# Designing a minibinder against a Prevotellaceae lipocalin-like protein

The target was a lipocalin-like domain-containing protein from Prevotellaceae.

Target sequence: MRILKLLPLLFGMMLMTACDNNDDEWELSEIEGLQGHWALERVGYFGNPLEFKRGQIVYLFTSDNKMIVNATIDNPPLFKQGIHNYNYKLGTEKITIDGIEFGFRLDGHQMTIVEPGASYDAGGIFDFVKVKK

Starting binder sequence: QNVSIDEEYDFIRKFNEYMSEGDFDGAYDLYKNMLKKAGLNLSEDEIEKRFKKIVDKFYFYEELAKELQ

Backbone model:
């Protein structure tokens, strides 16, 4: 025998949550190049890829060689939850972030970062799109 | 090192296809070839041990993807 409780207040909360789901805040950037905001859309691991909504995880690359991660979800891949600042150094087809060397590809408004050992050590392949903010 | 980003994508895609079809021998052979391409010269026992870990991660990420959706 189960007791079902109706939560009328949750209906109002769901409406507020739906109103906060505004993809327009994360419009695609018209400006090419590394510097700027990059929204993580997908991480390829063995198994189904992890897919993310724009804004859940954003990397900001600055002109003074800082990468600022803003990860709002629990257990984000690669870098920890919250707002954190890392040094980066761009190289030939590589990017070093916090002393770790990643595979790197920049193609207009798309960016790919590859963990060491993606294919043989279960590292991830991270696909980003450049966004406004 | 010896593997391009496109090759890494292609490997992951093919590995996932083998696993989803239940062709574990195909997945294993593909994995062994990728280890050689990456320059790793491992014993069969070490390859098998690593492959078991990769299979465990395959199922872990399958479950995690469901939770994120």
């Amino acid at each position: 025998m189960r007791i079902l409780k109706l939560l009328p207040l949750l209906f109002g909360m769901m409406l507020m949550t739906a109103c906060d789901n505004n993809d327009d805040e994360w419009e695609l950037s018209e400006i090419e190049g590394l510097q700027g905001h990059w929204a993580l859309e997908r991480v390829g691991y063995f198994g189904n890829p992890l897919e993310f909504k724009r804004g859940q995880i954003v990397y900001l690359f600055t002109s003074d060689n800082k990468m600022i991660v803003n990860a709002t979800i629990d257990n984000p891949p690669l870098f920890k939850q919250g707002i954190h600042n890392y040094n980066y150094k761009l190289g030939t087809e590589k990017i070093t972030i916090d002393g770790i060397e990643f595979g790197f590809r920049l193609d207009g408004h798309q960016m790919t970062i590859v963990e060491p050992g993606a294919s043989y050590d279960a590292g991830g392949i991270f696909d980003f799109v450049k966004v406004k903010k | 090192q010896n593997v391009s980003i496109d090759e890494e994508y292609d490997f992951i895609r093919k590995f996932n296809e083998y696993m989803s079809e239940g062709d574990f021998d195909g997945a294993y052979d593909l994995y062994k070839n990728m280890l050689k391409k990456a320059g790793l010269n491992l014993s069969e026992d070490e390859i098998e041990k690593r492959f078991k870990k990769i299979v465990d991660k395959f199922y872990f990420y399958e479950e995690l993807a469901k939770e994120l959706q």

Every structure here was computed, and every statement about binding was inferred from those predictions rather than measured.

## Helix 1 and the loops it faces

Design 1 made the substitution N16G. The binder's Asn16, in helix 1, had rested against target Phe46 and Gly47 and hydrogen-bonded to the Gly47 backbone. Predicted affinity came out even with the starting design, which remained the template, the best design so far. Gly16 only grazed Gly47, and binder Glu62 lost its hydrogen bonds to target Asn48, so these polar contacts probably contributed little in this pose.

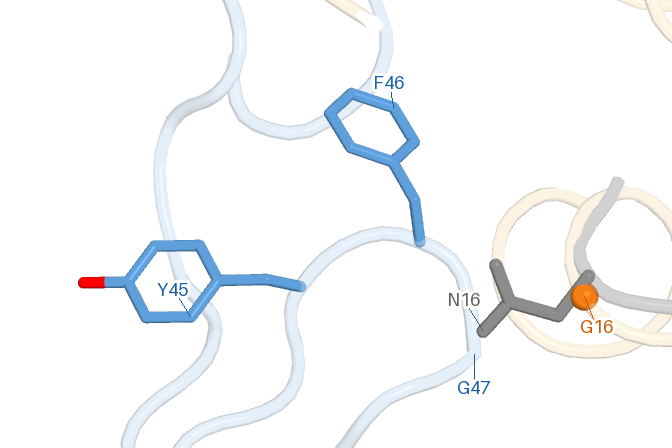
N16G beside target Tyr45, Phe46 and Gly47, with the old side chain gray, the new one orange and target residues blue. The close-ups each come from a single predicted structure, whose polar contacts are dashed; some don't hold up in repeat predictions, and the text doesn't count them.

Design 2 carried Q1S/I12K. Binder Gln1 had made no lasting contact, while Ile12 had lain against target Phe46 and Ile125. The variant was predicted to outperform the template and replaced it. Ser1 merely brushed target Lys94, but Lys12 reached target Gly44, Tyr45, Ala118 and Ile125 and hydrogen-bonded to the Ala118 backbone. Lysine offers a long nonpolar stem with a polar tip, which may have suited this site, although its effect was not separated from that of Ser1.

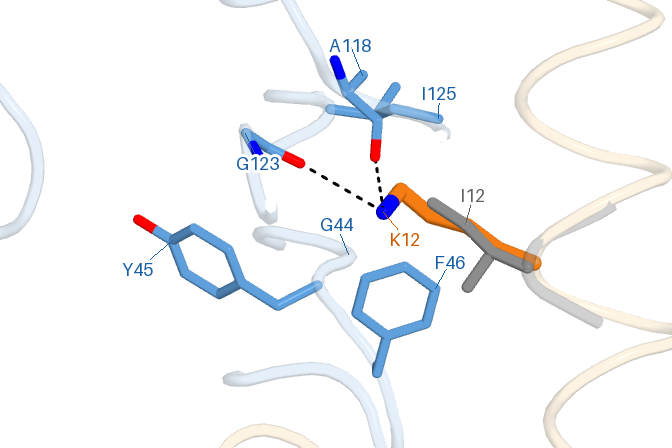
I12K among target Gly44, Tyr45, Phe46, Ala118, Gly123 and Ile125.

Design 3 carried E8D/Y61I. Binder Glu8 had touched target Ala118 and hydrogen-bonded to both the backbone and side chain of Ser119; Tyr61, in helix 3, had contacted target Tyr45 and Leu50. The modelled complex seemed more loosely bound, and the template stayed. Asp8 kept the Ser119 side-chain bond but lost the backbone bond and Ala118, while Ile61 retained only Tyr45. Shorter reach at either position could explain the decline.

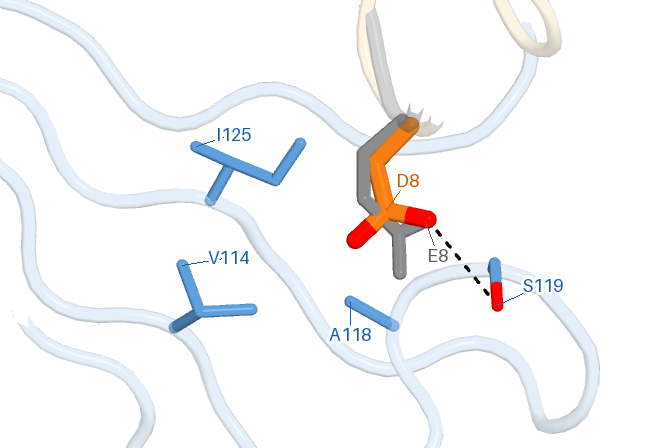
E8D near target Val114, Ala118, Ser119 and Ile125, with the old binder laid onto the new pose.

Design 4 carried N16Q/I54E/F58Q. Binder Asn16 had hydrogen-bonded to the target Gly47 backbone. In helix 3, Ile54 had contacted target Phe46 and Asp121, and Phe58 had covered Phe46 and Gly47. Predicted affinity fell far behind the template's, and the substitutions were dropped. No reliable pose emerged. Plausibly, the polar replacements stripped nonpolar cover from Phe46, and Glu54 brought a negative charge too close to Asp121.

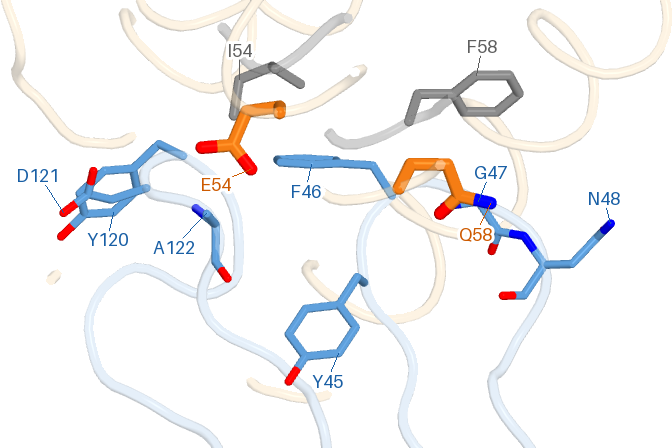
I54E and F58Q near target Tyr45, Phe46, Gly47, Tyr120, Asp121 and Ala122.

Design 5 carried I5E/Y18L, both in helix 1. Binder Ile5 had sat against target Phe104, Arg105, Thr112 and Val114, whereas Tyr18 had no consistent partner. This binder was predicted to outperform the template and took its place. Neither new residue contacted the target steadily, and the binder adopted a different pose, so some later designs began from different contacts. Losing the nonpolar Ile5 anchor may have favored that shift, but the contacts do not explain the gain.

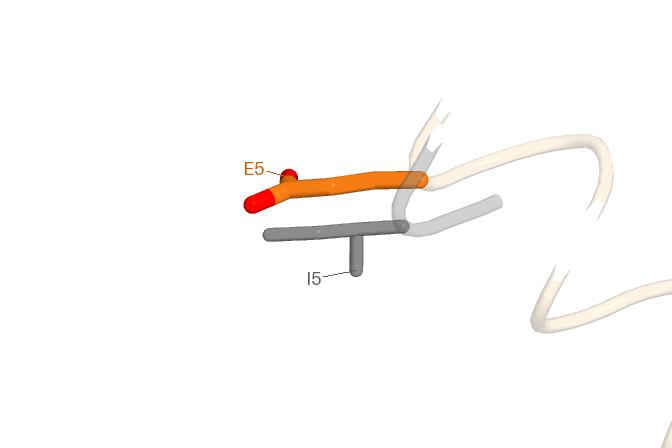
I5E, with the old binder laid onto the new pose and no target residue near enough to draw.

## Helices 2 and 3 along the target's acidic residues

Design 6 carried Y31H/A65E/E67Q. Binder Tyr31, in helix 2, had hydrogen-bonded to the target Tyr120 backbone. In helix 3, Ala65 had grazed target Leu50 and Glu67 had hydrogen-bonded to target Asn75. The predicted complex seemed more tightly bound, and this design became the template.

His31 now hydrogen-bonded to target Asp121, Glu65 leaned on Leu50, and Gln67 bonded to the target Asp74 backbone. Binder Phe11 also gained contact with Tyr120, although binder Lys53 lost a salt bridge to Asp121. Histidine can donate a hydrogen bond to a carboxylate, and glutamine avoids placing one acid beside another. Either might have helped, but no substitution was tested alone.

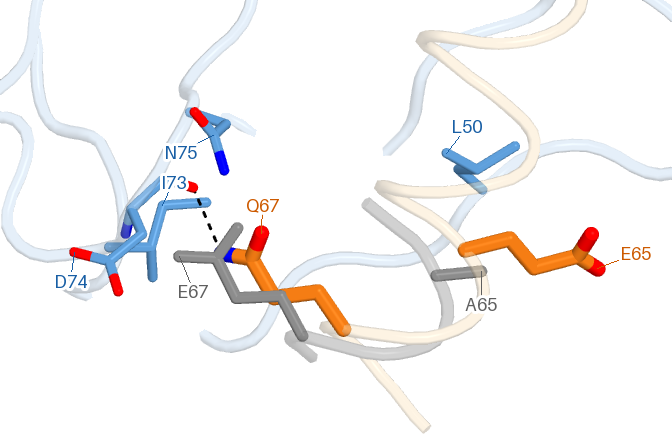
E67Q and A65E beside target Leu50, Ile73, Asp74 and Asn75.

Design 7 carried V3I/K57M. Binder Val3 had only skimmed target Ser119. Lys57 had formed a salt bridge with target Glu115, hydrogen-bonded to the Ala122 backbone and touched Tyr45. Computed affinity came out far behind, leaving the template unchanged. Ile3 found no steady partner, and Met57 lay against target Ala122 and Gly123 with neither polar interaction. Methionine approximates lysine's length but lacks its charged amine, which made position 57 the likelier cause.

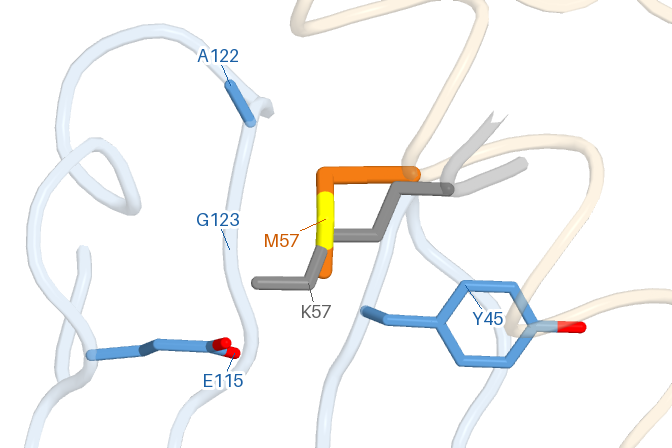
K57M near target Tyr45, Glu115, Ala122 and Gly123.

Design 8 made the single substitution I54V. Binder Ile54 had contacted target Phe46, Asp121 and Ala122. The variant was predicted to outperform the template and was carried forward. Val54 touched only Asp121, but new contacts appeared elsewhere: binder Lys12 with target Ser119, His31 with the Tyr120 backbone, and Phe58 with Tyr45. A few others disappeared. Removing one carbon while keeping a branched, nonpolar side chain perhaps let the neighboring residues settle more favorably.

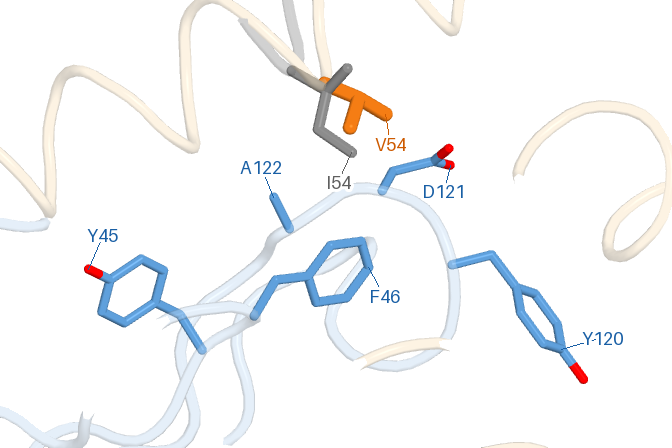
I54V near target Tyr45, Phe46, Tyr120, Asp121 and Ala122.

## Around the target's aromatic rings

Design 9 carried F11L/M34E. Binder Phe11 had bridged target Phe46 and Tyr120, and Met34, in helix 2, had also rested on Tyr120. The modelled complex seemed far more loosely bound, so the template was kept. Leu11 only brushed target Ser119, Glu34 hardly reached Tyr120, and binder Glu8 lost its hydrogen bond to Ser119. A smaller side chain and a charged one probably made poorer partners for the Tyr120 ring.

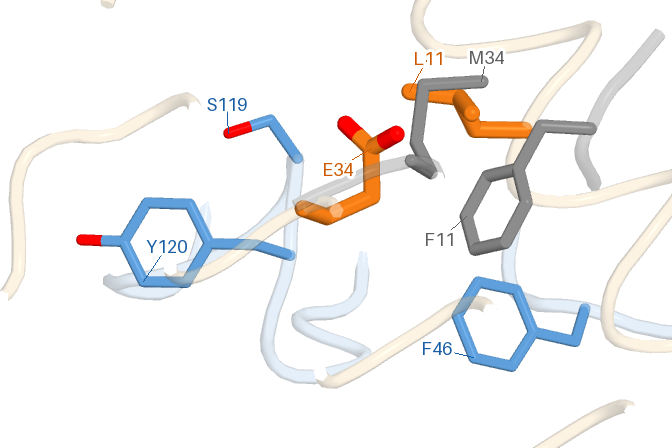
F11L and M34E near target Phe46, Ser119 and Tyr120.

Design 10 carried Y61V/E62M. Binder Tyr61 had nestled among target Val43, Tyr45, Pro77, Gly124 and Phe126 and hydrogen-bonded to Glu115, while Glu62 had hydrogen-bonded to Tyr45. Predicted affinity came out far behind the template's, and neither substitution was retained. The binder could not be placed with confidence. Valine would likely underfill the tyrosine's site, and neither replacement could reproduce the side-chain hydrogen bonds. Design 3 had also declined when it lost this ring, though it too changed another residue.

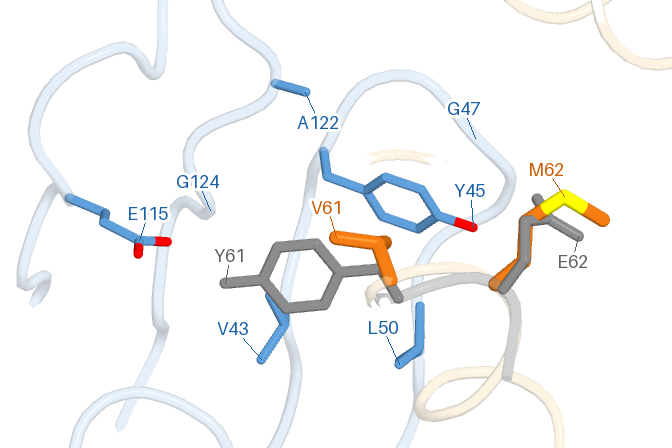
Y61V and E62M near target Val43, Tyr45, Leu50 and Glu115, with the variant laid onto the earlier design's pose.

Design 11 carried N16Y/H31T/K57R. Binder Asn16 had touched target Phe46 and Gly47, His31 had hydrogen-bonded to Asp121 and the Tyr120 backbone, and Lys57 had paired with Glu115. The variant was predicted to underperform the template by a wide margin and was discarded. Its pose was too uncertain to assign contacts. Tyrosine may have crowded the Gly47 loop, threonine may have fallen short of Asp121, or arginine may have fitted poorly despite keeping the positive charge.

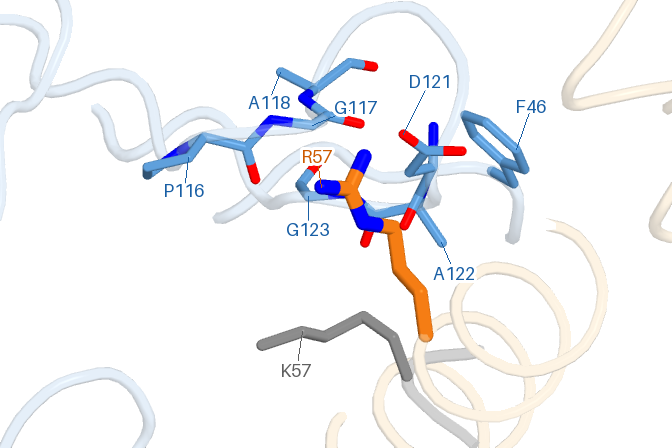
K57R near target Phe46, Ala118, Asp121, Ala122 and Gly123, with the variant laid onto the earlier design's pose.

Design 12 carried F58Y/L64F/E65M, all in helix 3. Binder Phe58 had contacted target Tyr45 and Phe46, Leu64 had sat between target Leu50 and Pro77, and Glu65 had touched Leu50. The complex was predicted to be far more loosely bound, and the template stood. With no dependable pose, the cause remained uncertain, but the added hydroxyl at 58 or the larger ring at 64 may have overfilled a close-fitting surface.

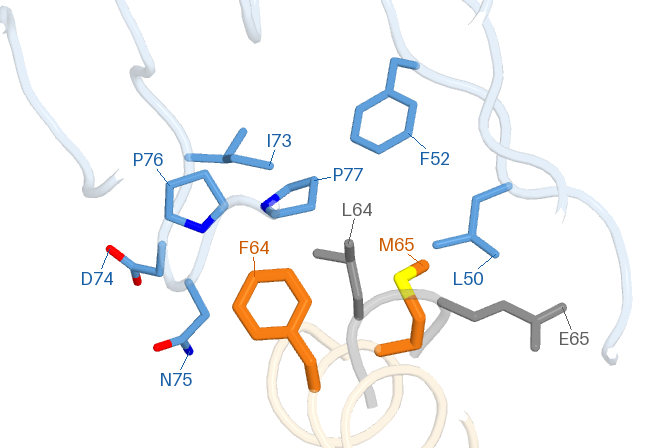
L64F and E65M near target Leu50, Phe52, Ile73 and Pro77, with the variant laid onto the earlier design's pose.

## Helix 1 and the far end of helix 3

Design 13 made the single substitution E8Y. Binder Glu8 had lain against target Ser119 and hydrogen-bonded to it. Predicted affinity came out far behind, so the template kept Glu8. Tyr8 still touched Ser119 but bonded instead to the target Ala118 backbone. Binder Lys12 lost its own bond to that backbone, and Phe11 lost contact with target Tyr120. The bulky ring apparently gained its hydrogen bond at its neighbors' expense.

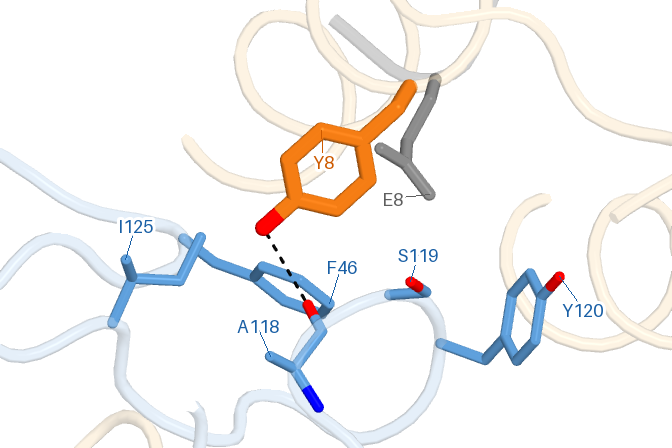
E8Y near target Phe46, Ala118, Ser119, Tyr120 and Ile125.

Design 14 carried F11L/R50H/L68I. Binder Phe11 had contacted target Phe46 and Tyr120, Arg50 had formed a salt bridge with target Asp121, and Leu68 had covered target Leu50 and Phe52. This binder was predicted to fall far short of the template and was set aside. Leu11 and His50 made no lasting target contact, and Ile68 kept only Phe52. Both designs containing F11L had now lost the aromatic bridge and fared badly, which implicated Phe11 without isolating it.

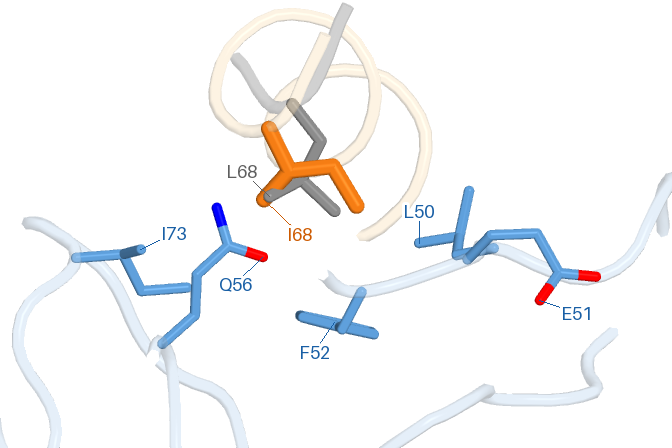
L68I near target Leu50, Glu51, Phe52, Gln56 and Ile73.

Design 15 carried L64T/Q67Y. Binder Leu64 had contacted target Leu50 and Pro77, and Gln67 had hydrogen-bonded to the target Asp74 backbone. The modelled complex seemed far more loosely bound, and the template was retained. No trustworthy pose was found. Threonine offers less nonpolar surface than leucine and favors helices less, while tyrosine would struggle to copy glutamine's bonding geometry; either could have contributed.

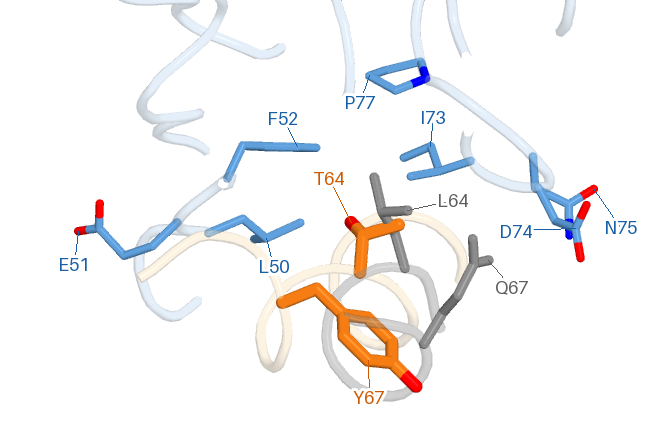
L64T and Q67Y near target Leu50, Phe52, Asp74 and Pro77, with the variant laid onto the earlier design's pose.

Design 16 carried K12F/N16E. Binder Lys12 had touched target Phe46 and Ser119 and bonded to the Ala118 backbone, while Asn16 had rested against Phe46 and Gly47. Computed affinity came out far behind the template's, and the substitutions were not adopted. The pose was again unresolved. Phenylalanine's side chain cannot donate lysine's hydrogen bond, and Glu16 may have placed an unpartnered charge beside Phe46.

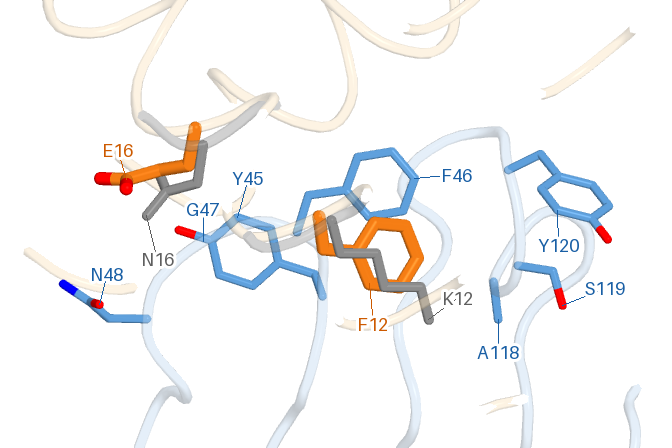
K12F and N16E near target Phe46, Gly47, Ala118 and Ser119, with the variant laid onto the earlier design's pose.

## What the predictions favor at this interface

The best design overall was design 8, carrying Q1S/I5E/I12K/Y18L/Y31H/I54V/A65E/E67Q. It had a confidently modelled interface and was predicted to bind far better than the starting design.

Final binder sequence: SNVSEDEEYDFKRKFNELMSEGDFDGAYDLHKNMLKKAGLNLSEDEIEKRFKKVVDKFYFYEELEKQLQ

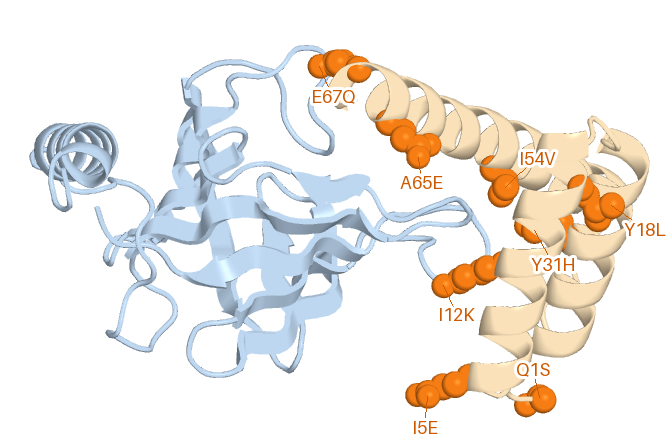
The final complex, with the target pale blue, the binder pale orange and side chains that differ from the start as orange spheres.

The predictions favored nonpolar cover for the target's aromatic loop residues. Binder Phe11, Phe15 and Phe58 surrounded target Phe46, while Phe11, Met34, Leu35 and Ala38 met Tyr120. Along helix 3, Tyr61 filled the site beside target Tyr45, and leucines at 64 and 68 covered target Leu50, Pro77 and Phe52. At binder position 54, valine was preferred to isoleucine.

They also favored polar side chains with suitable reach: binder Glu8 to target Ser119, Lys12 to the Ala118 backbone, His31 and Arg50 to Asp121, Lys57 to Glu115, and Gln67 to the Asp74 backbone. Binder position 16 tolerated glycine in the starting pose, but every design with a larger residue there fared poorly.

The changes to avoid, on these predictions, were tyrosine at binder position 8 and, less certainly because they came in combinations, shrinking the rings at 11 and 61, putting polar residues at 34, 54 or 58, and replacing Lys12, Lys57 or Leu64.